# Varying a nanobody against LolD

The target is LolD, the ATP-binding protein of the bacterial lipoprotein-releasing system.

Target sequence: MAIIQLSNISKTYQETKVPVHALNGISLEIEKEEFTAIVGPSGCGKTTLLNLIGGLDHPSSGRVVLDGTDITRLKDSRLIDFRLHKIGFVFQAYNLIPVLTALENVSFIMQLQGRPEKEIRERARRLLEHVGLGDRMHNRPNELSGGQQQRVAVARALASRPVFVLADEPTANLDSSATARLLDMMAQLNREEGMTFLFSTHDHRVIERARRVITLEDGKVVSDTKSLQYEAR

Starting nanobody, numbered sequentially rather than by an antibody scheme: QLQLVESGGGLVQAGGSLRLSCTASGSTIGGGWFRQGPGKEREFVAYIIGGNGKTYYADSVKGRFTISRDNAKNTLYLQMNSLKSEDTAVYYCAAFSLKPLLREVWGKGTRVTVSS

Predicted starting complex, target first:
Amino acid sequence: MAIIQLSNISKTYQETKVPVHALNGISLEIEKEEFTAIVGPSGCGKTTLLNLIGGLDHPSSGRVVLDGTDITRLKDSRLIDFRLHKIGFVFQAYNLIPVLTALENVSFIMQLQGRPEKEIRERARRLLEHVGLGDRMHNRPNELSGGQQQRVAVARALASRPVFVLADEPTANLDSSATARLLDMMAQLNREEGMTFLFSTHDHRVIERARRVITLEDGKVVSDTKSLQYEAR
Amino acid sequence: QLQLVESGGGLVQAGGSLRLSCTASGSTIGGGWFRQGPGKEREFVAYIIGGNGKTYYADSVKGRFTISRDNAKNTLYLQMNSLKSEDTAVYYCAAFSLKPLLREVWGKGTRVTVSS
Repeated sequence: MAIIQLSNISKTYQETKVPVHALNGISLEIEKEEFTAIVGPSGCGKTTLLNLIGGLDHPSSGRVVLDGTDITRLKDSRLIDFRLHKIGFVFQAYNLIPVLTALENVSFIMQLQGRPEKEIRERARRLLEHVGLGDRMHNRPNELSGGQQQRVAVARALASRPVFVLADEPTANLDSSATARLLDMMAQLNREEGMTFLFSTHDHRVIERARRVITLEDGKVVSDTKSLQYEAR
Repeated sequence: QLQLVESGGGLVQAGGSLRLSCTASGSTIGGGWFRQGPGKEREFVAYIIGGNGKTYYADSVKGRFTISRDNAKNTLYLQMNSLKSEDTAVYYCAAFSLKPLLREVWGKGTRVTVSS
């Protein structure tokens, strides 16, 4: 059963005098445990698509069904609650709260969920250890490299126990070694814990590791293939 | 989408007090105050976490400033006591939005001038 189901999704922006047709009838499904990249040239619609899947924006037409719930019909308060419990997010700019430690950045998601404090502390510490930051859990973002900040962001995304993780250009601000470490870590989470990942990227290093590559052009899916290079390894 | 409106700024004598308010147009997951003095970079002042209410302060204001939150009104407060001339700045409210999640939103700022 698909955990992400898009039916005839279109998105048109009308803020300017000339409408922008960002998505033009996209239908696709993502299965549980996928490790999938959405790719394409600048302006092809990949960030728009991730925003719709993440419930961060509304489609102009069509339906988005996530984990059996049609989120296109949810009221805002329910959609916020859905995102808090079901979707993990990794952003290009990390979006860590600068005055909080790594541990606190991971913890606050579970505090919003109303989890017991002991559970929050134990899970946040374990997640930071798993992403290789056990010795940095009391550091603030300005004391961490870009690669370390992104690994905190992955730990934060996992803290809520989401059904899947959306990653928007997760390597764009990282050097080669930080990129490799981040991607290896996310691939391990996918294989060993069955976490589903969906990436928006133009980074060839991400594409090489994806098991499925969906290509967008002019707001349409133009190909949807399994990555032969990743599978050959 | 989310908008933040600060109020309560003004002119005050050194040693005096002032209370700033920041009203959000919707729910947030945390928020705080930053300030920018003349010719300086914007700096952190105080922050409060939406879930557990934990507070954080810059060393320069600890003991003098108190941040609080009224969740029913979507409003943050900054009580500023024992004001000094170096507290003169434009004070900005910032919060992380719940829609869209984890995007930082800033108010337009309110000016506080502390005269000696």

All structures and binding changes here are computed predictions, not measurements.

## 1. F96H

What happens when histidine replaces the nanobody's Phe96?

Result: Predicted binding is about the same, so the starting sequence remains the working design. Phenylalanine lies against target Leu96, Ile97 and Pro98, while histidine keeps only Ile97. Elsewhere, a salt bridge and a backbone hydrogen bond disappear, but binder Ile49 reaches target Phe108, which may compensate.

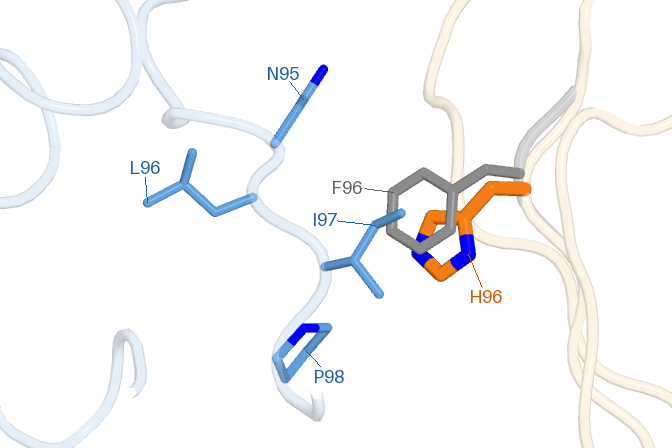
F96H beside target Asn95, Leu96, Ile97 and Pro98, with the old side chain gray, the new one orange and target residues blue. Here and below, any dashes link polar atoms that lie close in one sampled model; the text goes by what most predictions agree on, which may be fewer bonds.

## 2. Y56I

Can isoleucine stand in for binder Tyr56?

Result: The variant is predicted to bind more weakly and is set aside. Tyrosine rests against target Leu100 and Glu104 and hydrogen-bonds to the latter. Isoleucine cannot be placed reliably, so it is only an inference that the missing ring or hydroxyl matters.

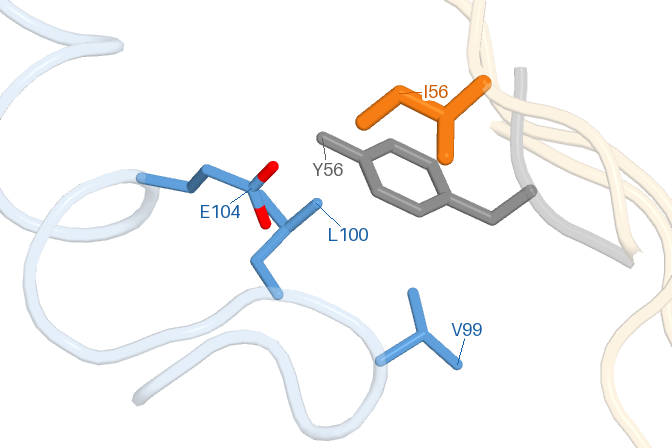
Y56I near target Val99, Leu100 and Glu104.

## 3. N52T

Does it matter if binder Asn52 becomes threonine?

Result: Modelled binding hardly changes, and Asn52 stays. Both side chains touch target Gln111, but only asparagine hydrogen-bonds to it. That bond seems to add little, perhaps because water can satisfy the same groups.

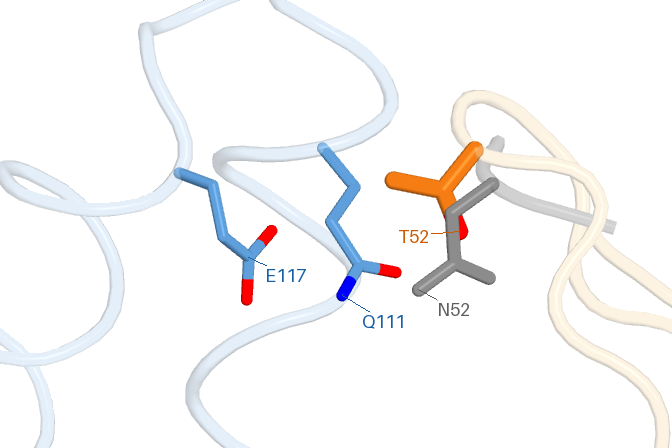
N52T with target Gln111 and Glu117.

## 4. I29V and P100L

How does the nanobody fare with valine for Ile29 and leucine for Pro100?

Result: It is predicted to bind more tightly and becomes the working design. Val29 keeps isoleucine's contact with target Leu112 but loses Phe108. Proline touches target Leu56, whereas the new leucine has no steady partner.

Elsewhere, binder Ile49 and Phe96 gain target Phe108 and binder Leu98 gains target Leu84, while contacts with target Arg83, Phe91 and Pro98 are lost. Removing a rigid proline may let the loop resettle, but neither replacement can be credited alone.

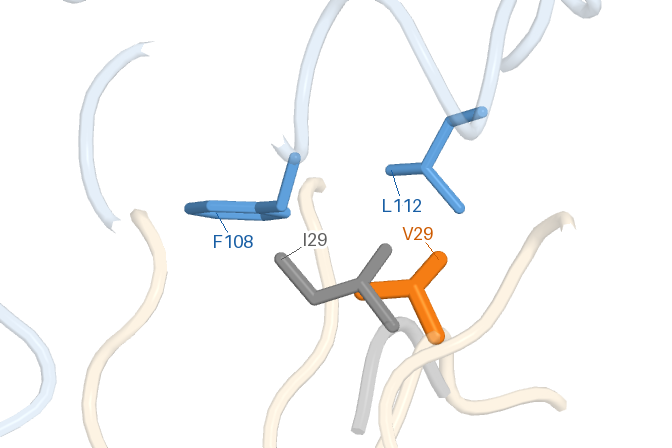
I29V next to target Phe108 and Leu112.

## 5. L101N and L102F

What if binder Leu101 becomes asparagine and Leu102 becomes phenylalanine?

Result: The pair is predicted to bind more weakly, so both leucines stay. Leu101 nestles against target Leu56, Phe89 and Phe91, with a backbone hydrogen bond to Asn95, and Leu102 meets target Phe108 and Arg156. The variant has no dependable structure. A polar amide among oily groups, an ill-fitting ring, or both could be responsible.

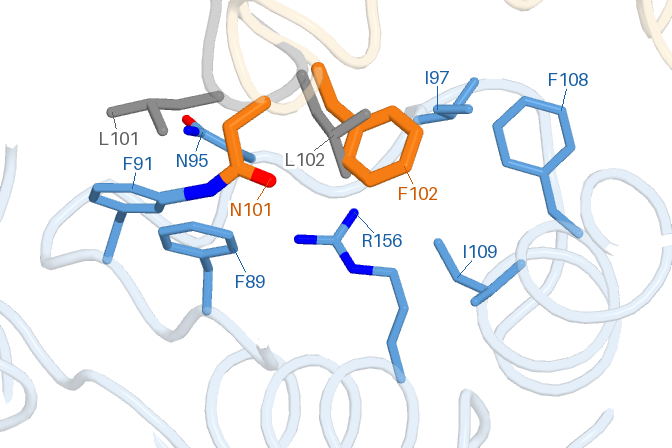
L101N and L102F among target Phe89, Phe91, Asn95, Phe108 and Arg156.

## 6. G51I

What comes of giving binder Gly51 an isoleucine side chain?

Result: This variant is predicted to bind more tightly, and Ile51 is carried forward. Glycine only grazes target Gln111 and Leu112, while isoleucine sits against both, probably burying surface that glycine leaves open. Binder Val29 also regains target Phe108, although binder Phe96 loses it and binder Leu102 leaves target Arg156.

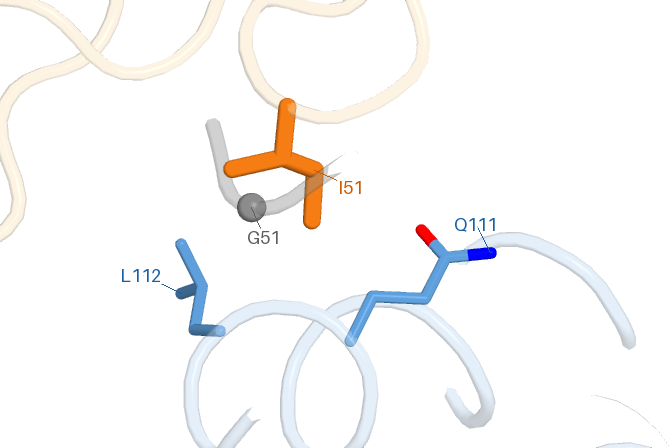
G51I alongside target Gln111 and Leu112.

## 7. Y56K and L102S

How do lysine for binder Tyr56 and serine for Leu102 affect the interface?

Result: The nanobody is predicted to bind far more weakly, and neither replacement is kept. In the working design, Tyr56 covers target Leu100 and Leu102 covers target Phe108. Charged or small polar groups probably suit these nonpolar partners poorly, but the variant's placement is uncertain and the two effects cannot be separated.

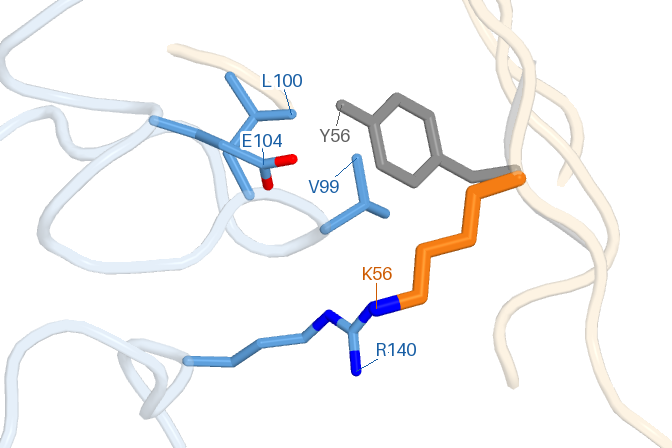
Y56K, with the variant laid onto the earlier design's pose, near target Val99, Leu100, Glu104 and Arg140.

## 8. Y56D

What does aspartate do at binder position 56, with nothing else changed?

Result: This variant is predicted to bind much more weakly, so Tyr56 remains. No trustworthy structure emerges. Aspartate is probably too short and polar to reproduce tyrosine's packing against target Leu100, and target Glu104 may repel it.

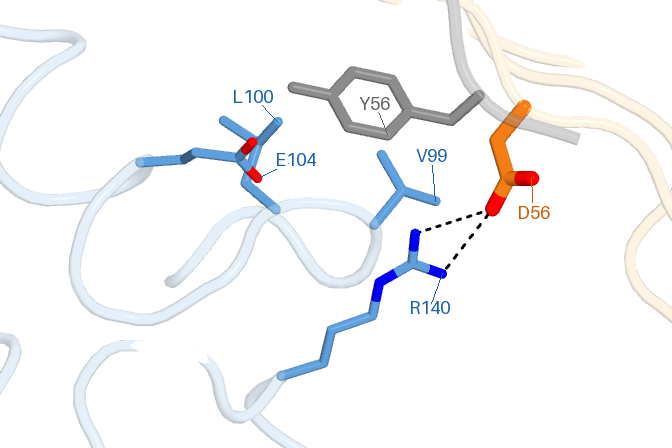
Y56D amid target Val99, Leu100, Glu104 and Arg140.

## 9. L102E

Can glutamate take the place of binder Leu102?

Result: With glutamate, the nanobody is predicted to bind far more weakly, and leucine is retained. Leucine lies against target Phe108, while glutamate's position is unresolved. A likely cost is stripping water from a charged group to set it beside a nonpolar ring.

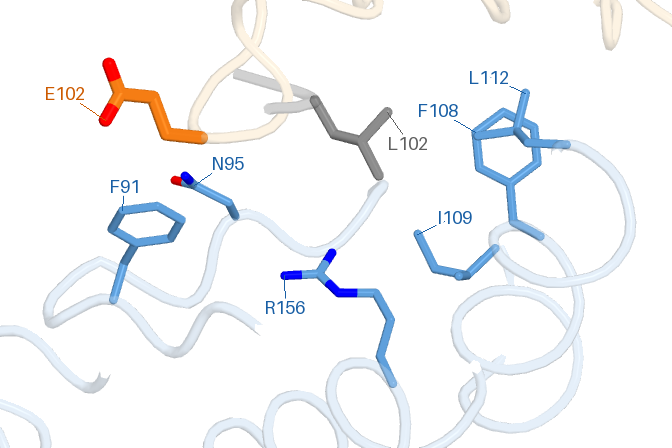
L102E, superimposed on the earlier design's pose, with target Phe91, Asn95, Phe108, Ile109, Leu112 and Arg156.

## 10. V29Y and L98Y

What follows when binder Val29 and Leu98 both become tyrosine?

Result: The variant is predicted to bind far more weakly and is dropped. Val29 touches target Phe108 and Leu112, and Leu98 touches target Ile80 and Leu84. The larger rings may crowd these helical surfaces, though without a reliable structure or separate replacements, neither can be singled out.

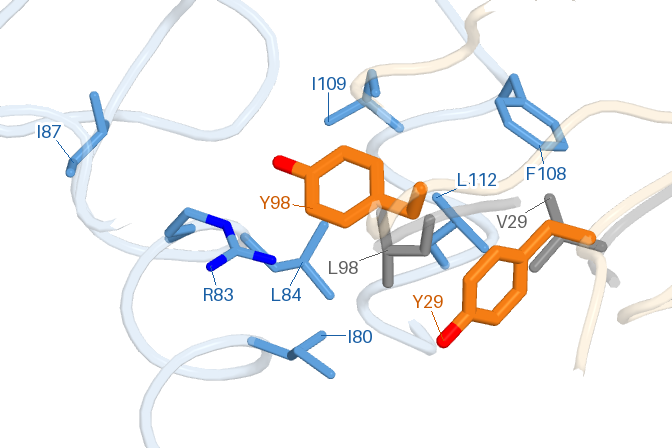
L98Y and V29Y with target Ile80, Arg83, Leu84, Phe108 and Leu112.

## 11. L101A

What is the effect of shortening binder Leu101 to alanine?

Result: The nanobody is predicted to bind far more tightly, making this the working design. Leucine contacts target Leu56, Phe89 and Phe91, and alanine still reaches both rings. Binder Tyr47 gains target Pro98, and binder Phe96 gains target Asn95 and Leu96.

Meanwhile, binder Ile49 and Tyr56 lose packing, and binder Lys54 loses its salt bridge to target Glu104. One reading is that the smaller side chain lets the loop seat better, outweighing those losses.

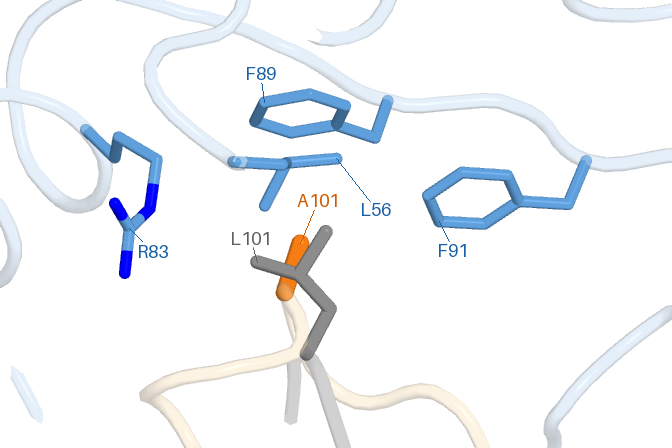
L101A beside target Leu56, Arg83, Phe89 and Phe91.

## 12. G30A

Does adding a methyl group to binder Gly30 make a difference?

Result: The alanine variant is predicted to bind more tightly, and Ala30 joins the working design. Glycine has no consistent partner, and alanine only brushes target Ile97 and Phe108. Binder Leu102's intermittent contact with target Arg156 drops away. These contacts explain little, though alanine may help by restricting the backbone.

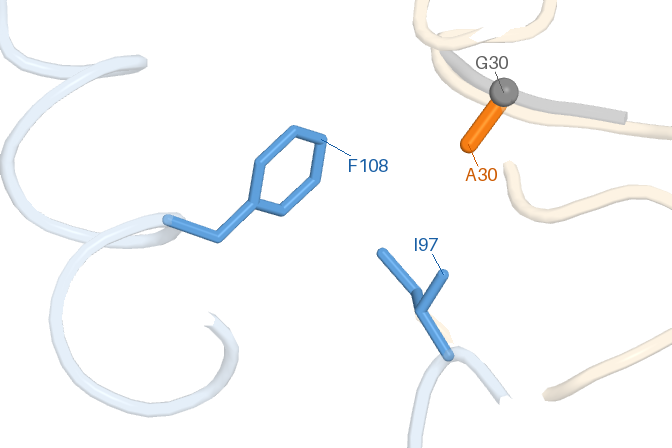
G30A near target Ile97 and Phe108.

## 13. Y47V

How does valine compare with tyrosine at binder position 47?

Result: The variant is predicted to bind more weakly, so Tyr47 stays. Its ring spans target Ile97, Pro98 and Val99, whereas valine reaches only Val99. Binder Tyr56 and Leu102 regain target Leu100 and Arg156, respectively, but apparently cannot make up for the lost coverage.

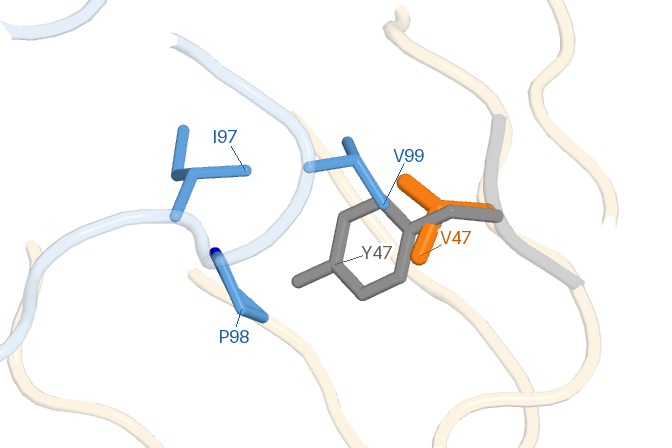
Y47V with target Ile97, Pro98 and Val99.

## 14. E104Q

What if the nanobody's own Glu104 becomes neutral glutamine?

Result: Predicted binding is essentially unchanged, and glutamate is kept. Either residue makes a backbone hydrogen bond with target Asn95, which suggests that the side chain's charge matters little here.

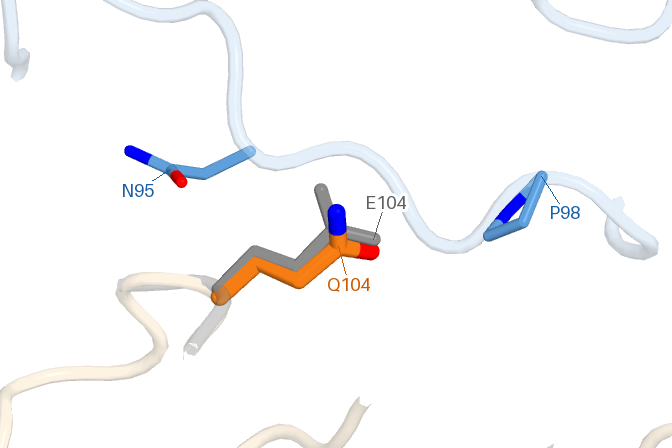
E104Q next to target Asn95 and Pro98.

## What the predictions favor

The best design overall is variant 12, which carries I29V, G30A, G51I, P100L and L101A and is predicted to bind far more tightly than the starting nanobody.

Final sequence: QLQLVESGGGLVQAGGSLRLSCTASGSTVAGGWFRQGPGKEREFVAYIIGINGKTYYADSVKGRFTISRDNAKNTLYLQMNSLKSEDTAVYYCAAFSLKLALREVWGKGTRVTVSS

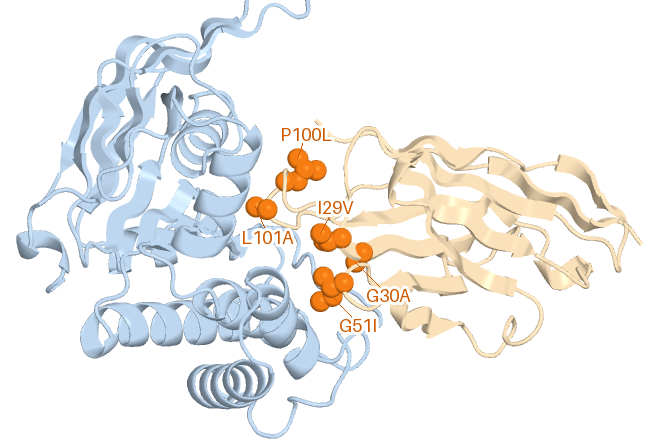
The final complex, with LolD pale blue, the nanobody pale orange and side chains that differ from the start as orange spheres.

The predictions favor a largely nonpolar interface. Along the target loop from Asn95 to Leu100, the binder presents Ile49 and the aromatic rings of Phe44, Tyr47, Tyr56 and Phe96. Tyrosine is preferred to every alternative tried at 47 and 56, while 96 tolerates histidine.

Against the target helices bearing Ile80, Phe108, Gln111 and Leu112, the favored binder residues are aliphatic: Val29, Ile51, Leu98 and Leu102. Alanine is preferred to leucine at binder position 101, facing target Phe89 and Phe91, and to glycine at 30. Binder Arg103 lies against target Phe91 and Asn95, and backbone hydrogen bonds link binder Leu98 and Lys99 to target Arg83 and binder Glu104 to target Asn95.

On the binder, the predictions argue against negative charge at 56 or 102 and against smaller branched side chains at 47 or 56. The pairs L101N with L102F, Y56K with L102S, and V29Y with L98Y are also disfavored, although each replacement's share is unknown.